The surface the binder covers is mostly greasy. It is built from the target's C-terminal helices and a group of strands, with a few charged residues among the hydrophobic ones and the first residues of the chain contributing at one side. The target is a cyclic nucleotide-binding domain-containing protein from Rhodospirillales, and the binder is a 78-residue helical minibinder.

Target sequence: MLKFLDRRVVKSGDTIFKEGDAGDQAFVVQAGTVELCKSGQPFAELGPNTIFGEMALIDGAPRMATARAKTEVTLIVVPRAMLDKKLRGVDPFVTRLLSILVQNVRSMATRL

Starting binder sequence: QKKKEKKKEKSIKSFLKFIKHAQALIFALLLFIDGEISEEEFEKALEEYLKIIKEIDPEAFEALMKLLEEYEEEEESQ

Co-folded model of the target and the binder:
């Protein structure tokens, strides 16, 4: 999956996407640290081997948070079509687990 | 009143840890279905997430455990 995807380098301090934007890509952190902010408040720091921006692709909602490069970051760009293709025809267990995880994150985010 | 503010700050720090582990597990799941990591590697990531949510959101923990138990029962019936 990842070896065929484009890479994007983002300078420290630059915004990757803003809360409320429409989203058609997710990102995997290959190197560096990404900071997630909601309503101007940092609520997560994501390092290598994490994904972000995927929830807008899964449920179609606007970006839940602003993503900013806290350090210089290297991102692997995951297009919507690729994520959709990966999720077609998977074992229902996978779909149910993913739904629970997304709901866990959304539920926790509303507590802030 | 000070206890409430300190408890809220502690909850926020726990929440930050939760989000990091949740996003790591979601990525691990995608790698697992793509064949990039082993079942053992995925289960390890799942166990780490379970430890986190048990302390932070017991209802979410119970829902996830129920799903895992159903999945194990289906495997054993084969």
């Amino acid at each position: 999956m990842l070896k065929f995807l484009d890479r994007r380098v983002v300078k420290s301090g630059d915004t990757i996407f803003k809360e409320g934007d429409a989203g058609d890509q997710a990102f995997v952190v290959q190197a560096g640290t990404v900071e997630l902010c909601k309503s101007g408040q940092p609520f997560a720091e994501l390092g290598p081997n994490t994904i972000f921006g995927e929830m807008a692709l899964i449920d179609g909602a606007p970006r839940m948070a602003t993503a900013r490069a806290k350090t210089e970051v290297t991102l692997i760009v995951v297009p919507r079509a690729m994520l959709d293709k990966k999720l077609r025809g998977v074992d229902p267990f996978v779909t149910r687990l993913l739904s629970i995880l997304v709901q866990n994150v959304r539920s926790m985010a509303t507590r802030l | 009143q000070k206890k409430k503010e300190k408890k809220k700050e502690k909850s926020i720090k726990s929440f930050l840890k939760f989000i990091k582990h949740a996003q790591a597990l979601i990525f691990a799941l995608l790698l697992f279905i793509d064949g990039e990591i082993s079942e053992e590697e995925f289960e390890k990531a799942l166990e780490e997430y379970l430890k986190i949510i048990k302390e932070i959101d017991p209802e979410a923990f119970e829902a996830l455990m129920k799903l895992l138990e159903e999945y194990e029962e289906e495997e054993e019936s084969q």

In the starting model, the binder's first helix supplied most of the contacts. Phe15, Phe18, Ile19, Ile26, Phe27 and Ile33 lay against hydrophobic target residues, including Phe43, Val105, Leu98, Ile51 and Val94. Farther along the binder, Tyr49 met the target's Leu101 and Asn104, Leu67 and Tyr71 met its Phe93, and Asp57 and Glu70 formed salt bridges with its Arg111 and Arg96. Binding was never measured here: the structures and the effects of every change are calculations from a prediction model.

The first trial made one replacement in the starting design, p.Phe18Tyr. Phe18, in the binder's first helix, packed against the target's Asn104, Val105 and Met108. The change was predicted to diminish binding, so the starting design remained the working design. Tyr18 kept Asn104 and Met108 but lost Val105, and binder Ile56 lost its own contact with Met108. The added hydroxyl was probably a poor fit for a largely greasy contact.

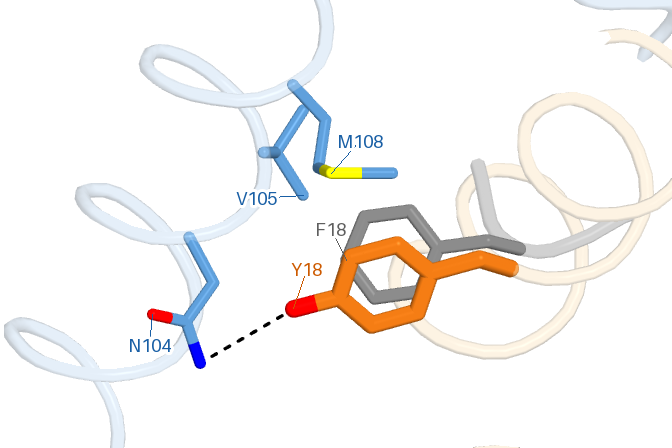
Close-up of p.Phe18Tyr, with the old side chain in gray, the new one in orange and the target's Asn104, Val105 and Met108 in blue. Here and below, any dashes link polar atoms that lie close in one sampled model; the text follows the consensus of the predictions, so the two can differ.

The second trial combined p.Leu16Ala, p.Gln23Asn and p.Phe27Asp, all in the first helix. Leu16 packed on the target's Phe43. Gln23 touched Leu46 and hydrogen-bonded to Glu54 and the backbone of Ile51, while Phe27 covered Leu2, Val28, Asn49, Thr50 and Ile51. The trio was disfavored by the calculation, and the working design stayed as it was. Ala16 and Asp27 held no lasting target contact, and Asn23 only grazed Met55. Putting a charge where an aromatic ring had met greasy residues likely hurt, but the three effects cannot be separated.

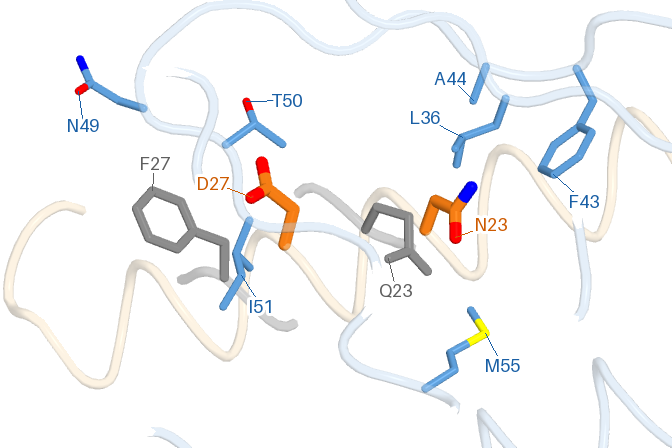
Close-up of p.Gln23Asn and p.Phe27Asp near the target's Leu36, Phe43, Ala44, Asn49, Thr50, Ile51 and Met55.

The third trial brought together p.Leu16Glu, p.Leu25Ser and p.Leu64Val. Leu16 packed on the target's Phe43, Leu25 on its Leu101, and Leu64, in the binder's third helix, lightly touched Leu97. Together they were expected to enhance affinity, and this triple variant became the working design. Glu16 packed on the target's Ala44, and its side chain hydrogen-bonded to the backbone of Glu45. Ser25 kept only a faint touch on Leu101, while Val64 lightly met Leu97, Ile100, Leu101 and Asn104. The new polar contact at Glu16 may have helped, though this trial could not assign the gain to any one replacement.

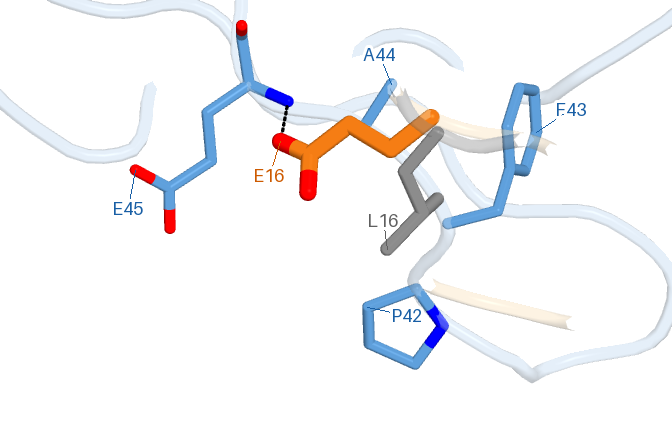
Close-up of p.Leu16Glu beside the target's Pro42, Phe43, Ala44 and Glu45.

The fourth trial carried p.Ile19Val, p.Ser25Asn and p.Phe27Tyr. Ile19 packed on the target's Phe43 and Val105, Ser25 grazed Leu101, and Phe27 lay on Leu2, Val28, Asn49 and Ile51. The calculation expected essentially no change in affinity, and the working design was kept. Val19 exchanged Val105 for Ala44, Asn25 still only grazed Leu101, and Tyr27 held all the old contacts and added Thr50. Tyrosine preserves the aromatic ring, which probably explains why the contacts at position 27 survived.

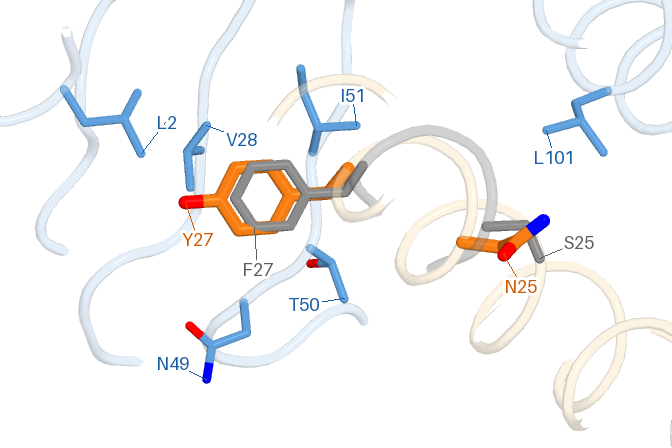
Close-up of p.Phe27Tyr and p.Ser25Asn with the target's Leu2, Val28, Asn49, Thr50, Ile51 and Leu101.

The fifth trial tested p.Ile26Arg alone. Ile26 sat in the middle of the first helix, packed against the target's Glu54, Leu98, Leu101 and Val102. Arginine there was predicted to diminish binding severely, so the working design did not change. The model gave Arg26 no clear placement. Most likely, a long, charged side chain was costly among so many hydrophobic neighbors, even with the target's Glu54 nearby.

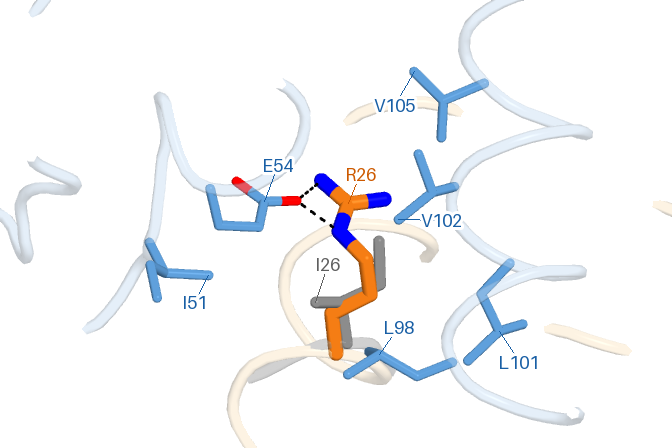
Close-up of p.Ile26Arg and the target's Ile51, Glu54, Leu98, Leu101, Val102 and Val105.

The sixth trial joined p.Glu16Gly, p.Ile33Leu and p.Tyr71Asn. Glu16 packed on the target's Ala44 and hydrogen-bonded to the backbone of Glu45, Ile33 packed on Val94, and Tyr71, in the third helix, packed on Phe93. The combination was strongly disfavored by the calculation and was not carried forward. Gly16 merely brushed Phe43 and Ala44, yet Leu33 and Asn71 kept their partners. The loss of the glutamate's hydrogen bond may have contributed, but the contacts do not show how the large penalty was shared.

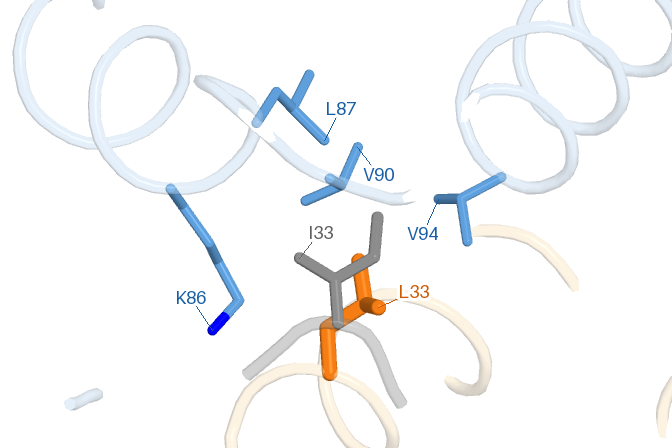
Close-up of p.Ile33Leu near the target's Lys86, Leu87, Val90 and Val94.

The seventh trial made the single replacement p.Ile12Val. Ile12, near the start of the first helix, packed on the target's Gln41. Predicted affinity was about level, and the working design stood. Val12 made only light contact with Phe43. The two side chains are both greasy and differ little in size, which fits the small effect.

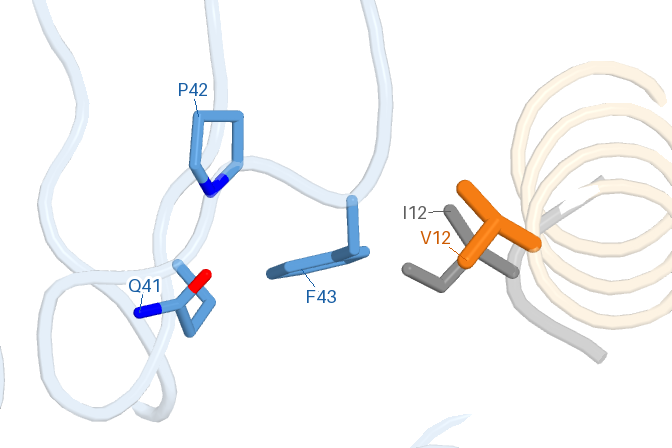
Close-up of p.Ile12Val beside the target's Gln41, Pro42 and Phe43.

The eighth trial made p.Tyr49Leu. Tyr49, in the binder's second helix, packed on the target's Leu101 and hydrogen-bonded to Asn104. This replacement was expected to reduce affinity by a wide margin, so Tyr49 was retained. Leu49 touched Leu101 only weakly and had no hydrogen bond, and the backbone hydrogen bond from binder Ala60 to Asn104 disappeared as well. Leucine's side chain cannot form hydrogen bonds, a likely part of the cost.

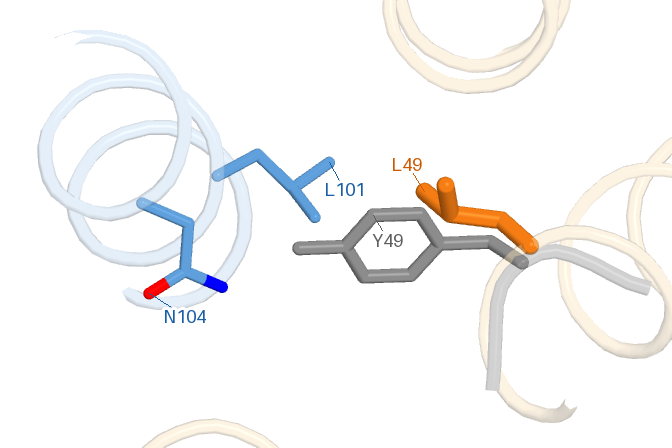
Close-up of p.Tyr49Leu with the target's Leu101 and Asn104.

The ninth trial grouped p.Phe27Leu, p.Leu31Lys and p.Leu67Val. Phe27 packed on the target's Leu2, Val28, Asn49 and Ile51, Leu31 lightly touched Leu2, and Leu67, in the third helix, packed on Phe93, Arg96, Leu97 and Ile100. The group was predicted to diminish binding, and the working design held. Leu27 kept only Ile51 and Lys31 had no steady contact, whereas Val67 retained all four partners. The smaller, non-aromatic side chain at position 27 probably covered less of the target, although the trial did not isolate it.

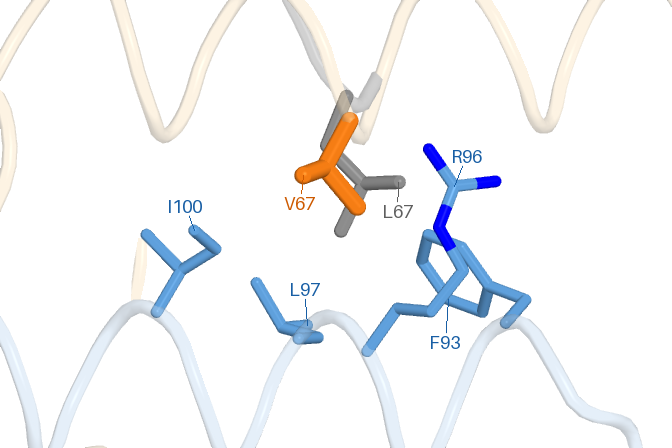
Close-up of p.Leu67Val against the target's Phe93, Arg96, Leu97 and Ile100.

The tenth trial changed one residue, p.Gln23Asp. Gln23 hydrogen-bonded to the target's Glu54 and to the backbone of Ile51. Aspartate was favored by the calculation, and the variant carrying it became the new working design. Asp23 packed on Thr50 and Ile51, and its backbone hydrogen-bonded to that of Ile51. Elsewhere, binder Asp34 gained a hydrogen bond to the backbone of the target's Leu2. The contacts explain the gain only partly, because Asp23 also placed a negative charge close to the target's Glu54, which should be unfavorable.

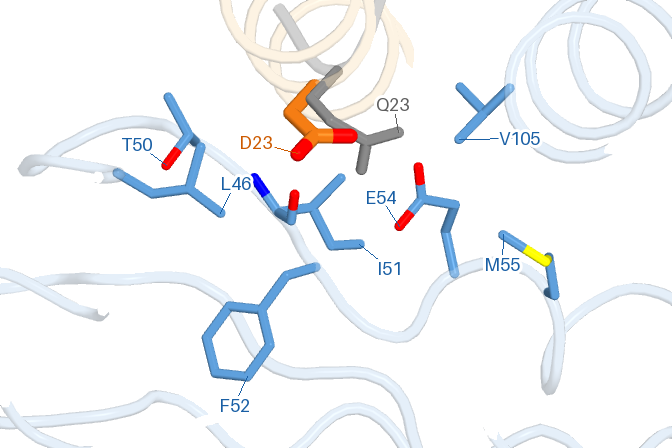
Close-up of p.Gln23Asp and the target's Leu46, Thr50, Ile51, Phe52, Glu54, Met55 and Val105.

The eleventh trial introduced p.Ser11Leu. Ser11, near the beginning of the first helix, had no steady contact with the target. Leucine was predicted to weaken binding greatly, and the working design was left unchanged. Leu11 only skimmed the target's Arg111, and the backbone hydrogen bond between Asp23 and Ile51 was lost. A greasy side chain gains little beside a charged one, but that alone does not account for so large an effect.

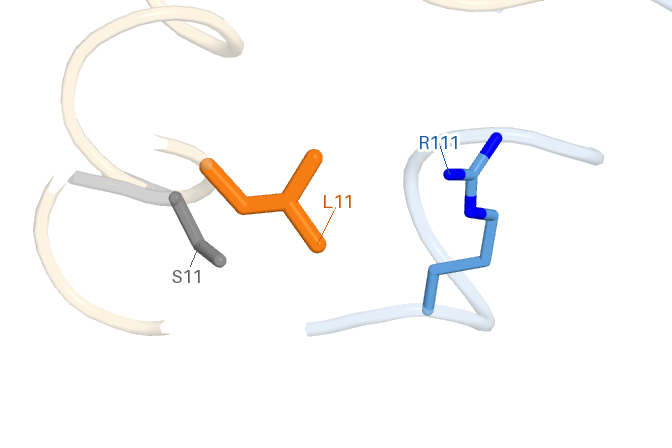
Close-up of p.Ser11Leu near the target's Arg111.

The twelfth trial combined p.Phe18Leu, p.Asp34Ser and p.Tyr71Asn. Phe18 packed on the target's Asn104, Val105 and Met108. Asp34 packed on Met1 and Leu2 and hydrogen-bonded to their backbones, while Tyr71 packed on Phe93. As a set, they were expected to reduce affinity, and none was adopted. Leu18 kept only Met108, Ser34 barely reached Met1 and Lys86, and Asn71 stayed on Phe93. The smaller side chains at positions 18 and 34 probably gave up useful contact, but their shares remain unknown.

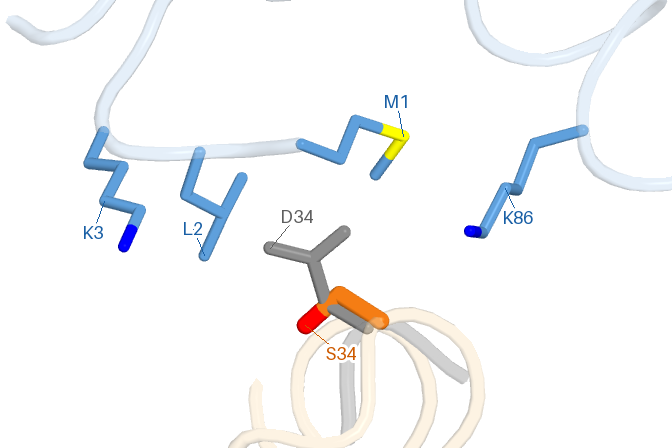
Close-up of p.Asp34Ser with the target's Met1, Leu2, Lys3 and Lys86.

The thirteenth trial put p.Glu16Gly, p.Phe18Leu and p.Leu29Thr together. Glu16 packed on the target's Ala44 and hydrogen-bonded to the backbone of Glu45, Phe18 packed on Asn104, Val105 and Met108, and Leu29 packed on Leu97 and Leu98. The calculation put this variant roughly even with the working design, which was retained. Gly16 lightly touched Phe43 and Ala44, Leu18 kept Val105 and Met108, and Thr29 kept Leu98. Binder Phe15 gained Val105 and Ile19 gained Phe43, which may have offset the losses.

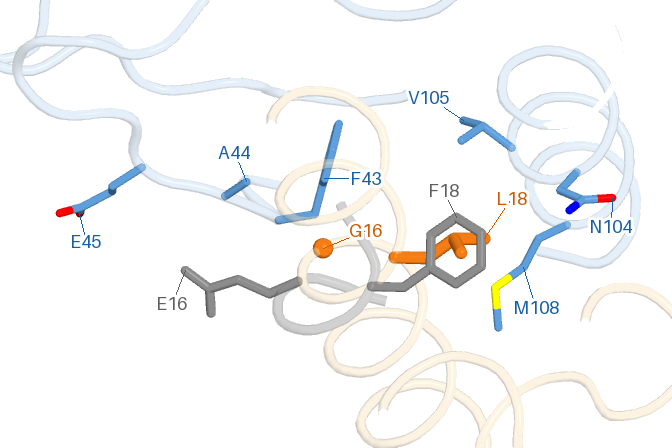
Close-up of p.Phe18Leu and p.Glu16Gly near the target's Phe43, Ala44, Glu45, Asn104, Val105 and Met108.

The fourteenth trial examined p.Glu16Gly by itself. Glu16 made the same contacts as before, packing on the target's Ala44 and hydrogen-bonding to the backbone of Glu45. On its own, the replacement was disfavored by the calculation, and Glu16 stayed. Gly16 formed a backbone-to-backbone hydrogen bond with Phe43, but with no side chain it could not replace the glutamate's contacts, a plausible reason for the loss.

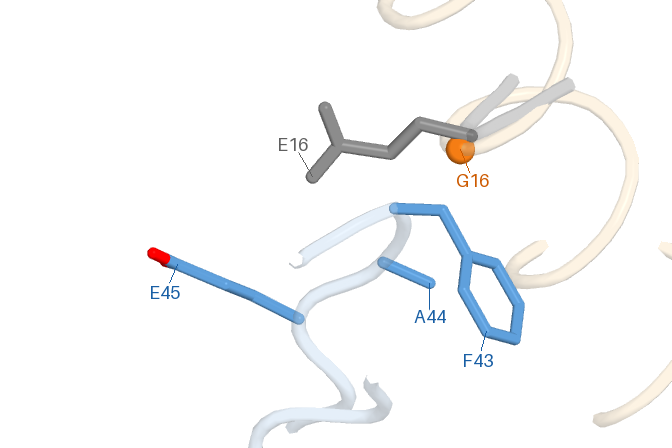
Close-up of p.Glu16Gly beside the target's Phe43, Ala44 and Glu45.

The fifteenth trial assembled p.Lys8Thr, p.Ile19Tyr and p.Leu67Trp. Lys8 had no steady target contact, Ile19 lightly touched Leu36, Ala44, Leu46 and Val105, and Leu67 packed on Phe93, Arg96, Leu97 and Ile100. No real shift in binding was predicted, and the working design continued. Thr8 remained free of the target. Tyr19 packed on Leu36, Phe43, Met55, Met64 and Val105, and Trp67 hydrogen-bonded to the backbone of Phe93 while losing Arg96 and Ile100. The larger rings found new contacts, but these were perhaps balanced by losses elsewhere, including the backbone hydrogen bond at Asp23.

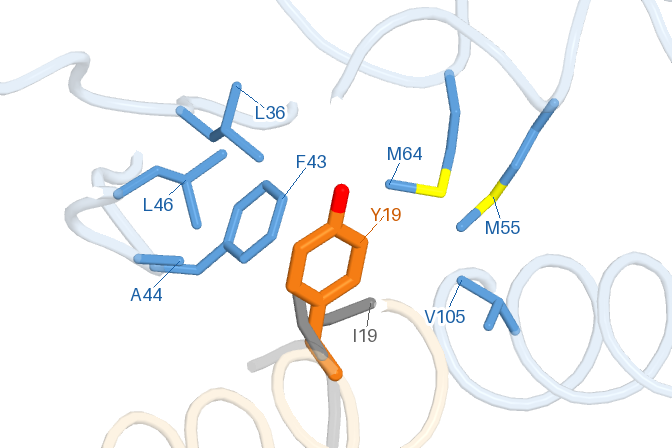
Close-up of p.Ile19Tyr among the target's Leu36, Phe43, Ala44, Leu46, Met55, Met64 and Val105.

The sixteenth trial tested p.Ile33Leu alone. Ile33, toward the end of the first helix, packed on the target's Lys86 and Val94. Leucine was expected to reduce affinity substantially, so isoleucine was kept. Leu33 held Val94 and exchanged Lys86 for Val90, while the backbone hydrogen bond at Asp23 was lost. Isoleucine and leucine are equally greasy and the same size, so side-chain shape may matter here, though the contacts do not explain so large a drop.

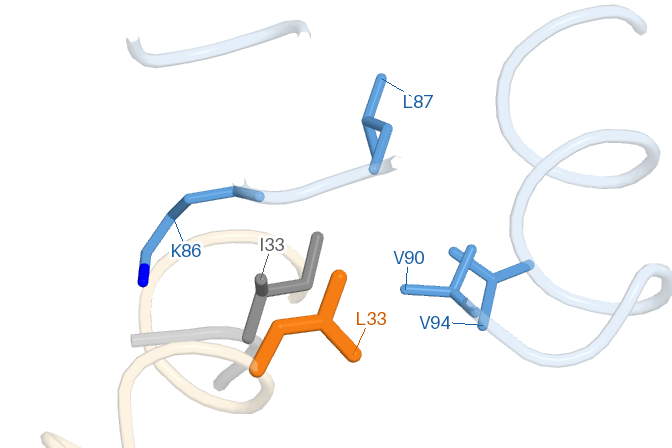
Close-up of p.Ile33Leu with the target's Lys86, Leu87, Val90 and Val94.

The seventeenth trial combined p.Ala24Val, p.Val64Gln and p.Glu70Leu. Ala24 grazed the target's Asn49 and Thr50, Val64 lightly touched Leu97, Ile100, Leu101 and Asn104, and Glu70, in the third helix, formed a salt bridge with Arg96. The trio was predicted to diminish binding drastically and was set aside. None of the three new side chains had a clear placement in the model. Leucine cannot form a salt bridge with Arg96, which may be one part of the loss, but the trial does not separate the three.

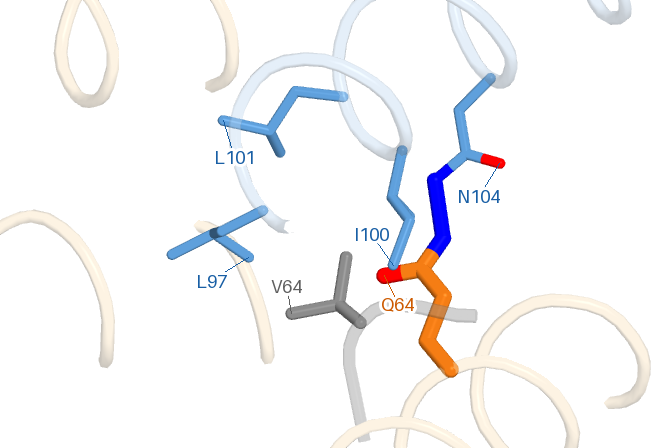
Close-up of p.Val64Gln near the target's Leu97, Ile100, Leu101 and Asn104.

The best design overall was therefore the variant from the tenth trial, which differed from the start by p.Leu16Glu, p.Gln23Asp, p.Leu25Ser and p.Leu64Val. It was predicted to bind far better than the starting design.

Best binder sequence: QKKKEKKKEKSIKSFEKFIKHADASIFALLLFIDGEISEEEFEKALEEYLKIIKEIDPEAFEAVMKLLEEYEEEEESQ

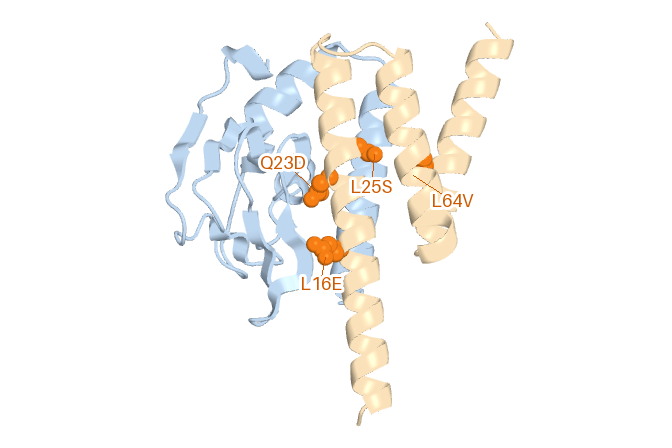
The whole final complex, with the target in pale blue, the binder in pale orange and the side chains that differ from the start shown as orange spheres.

For this target, the predictions favored a first helix that is greasy at its center. Position 26 called for a hydrophobic side chain such as isoleucine, facing the target's Leu101 and Val102, and arginine there was heavily penalized. Position 33 favored isoleucine specifically, since leucine alone cost a great deal. At position 18, phenylalanine was preferred to tyrosine; leucine appeared only in groups, one worse and one even. An aromatic residue looked best at position 27: tyrosine sat in an even group, while leucine and aspartate sat in worse ones.

Polar groups were favored where they had a partner. Tyr49 combined a ring against the target's Leu101 with a hydrogen bond to Asn104, and losing both was costly. Glu16 reached the backbone of the target's Glu45, and glycine alone was worse there, although one group containing that glycine came out even. Asp23 beat glutamine in a direct comparison, despite its closeness to the target's Glu54. Asp34 and Glu70, which met the start of the target chain and its Arg96, are sensibly kept, but their replacements were tested only in groups.

Other positions seemed more forgiving. Valine at position 12 changed little, and valine or tyrosine at position 19 appeared in even groups. Leu67 tolerated tryptophan in one even group, while valine there came in a worse one. The predictions advised against placing charge in the greasy center, removing the hydroxyl at position 49, or adding a greasy side chain at position 11, where serine was strongly preferred to leucine.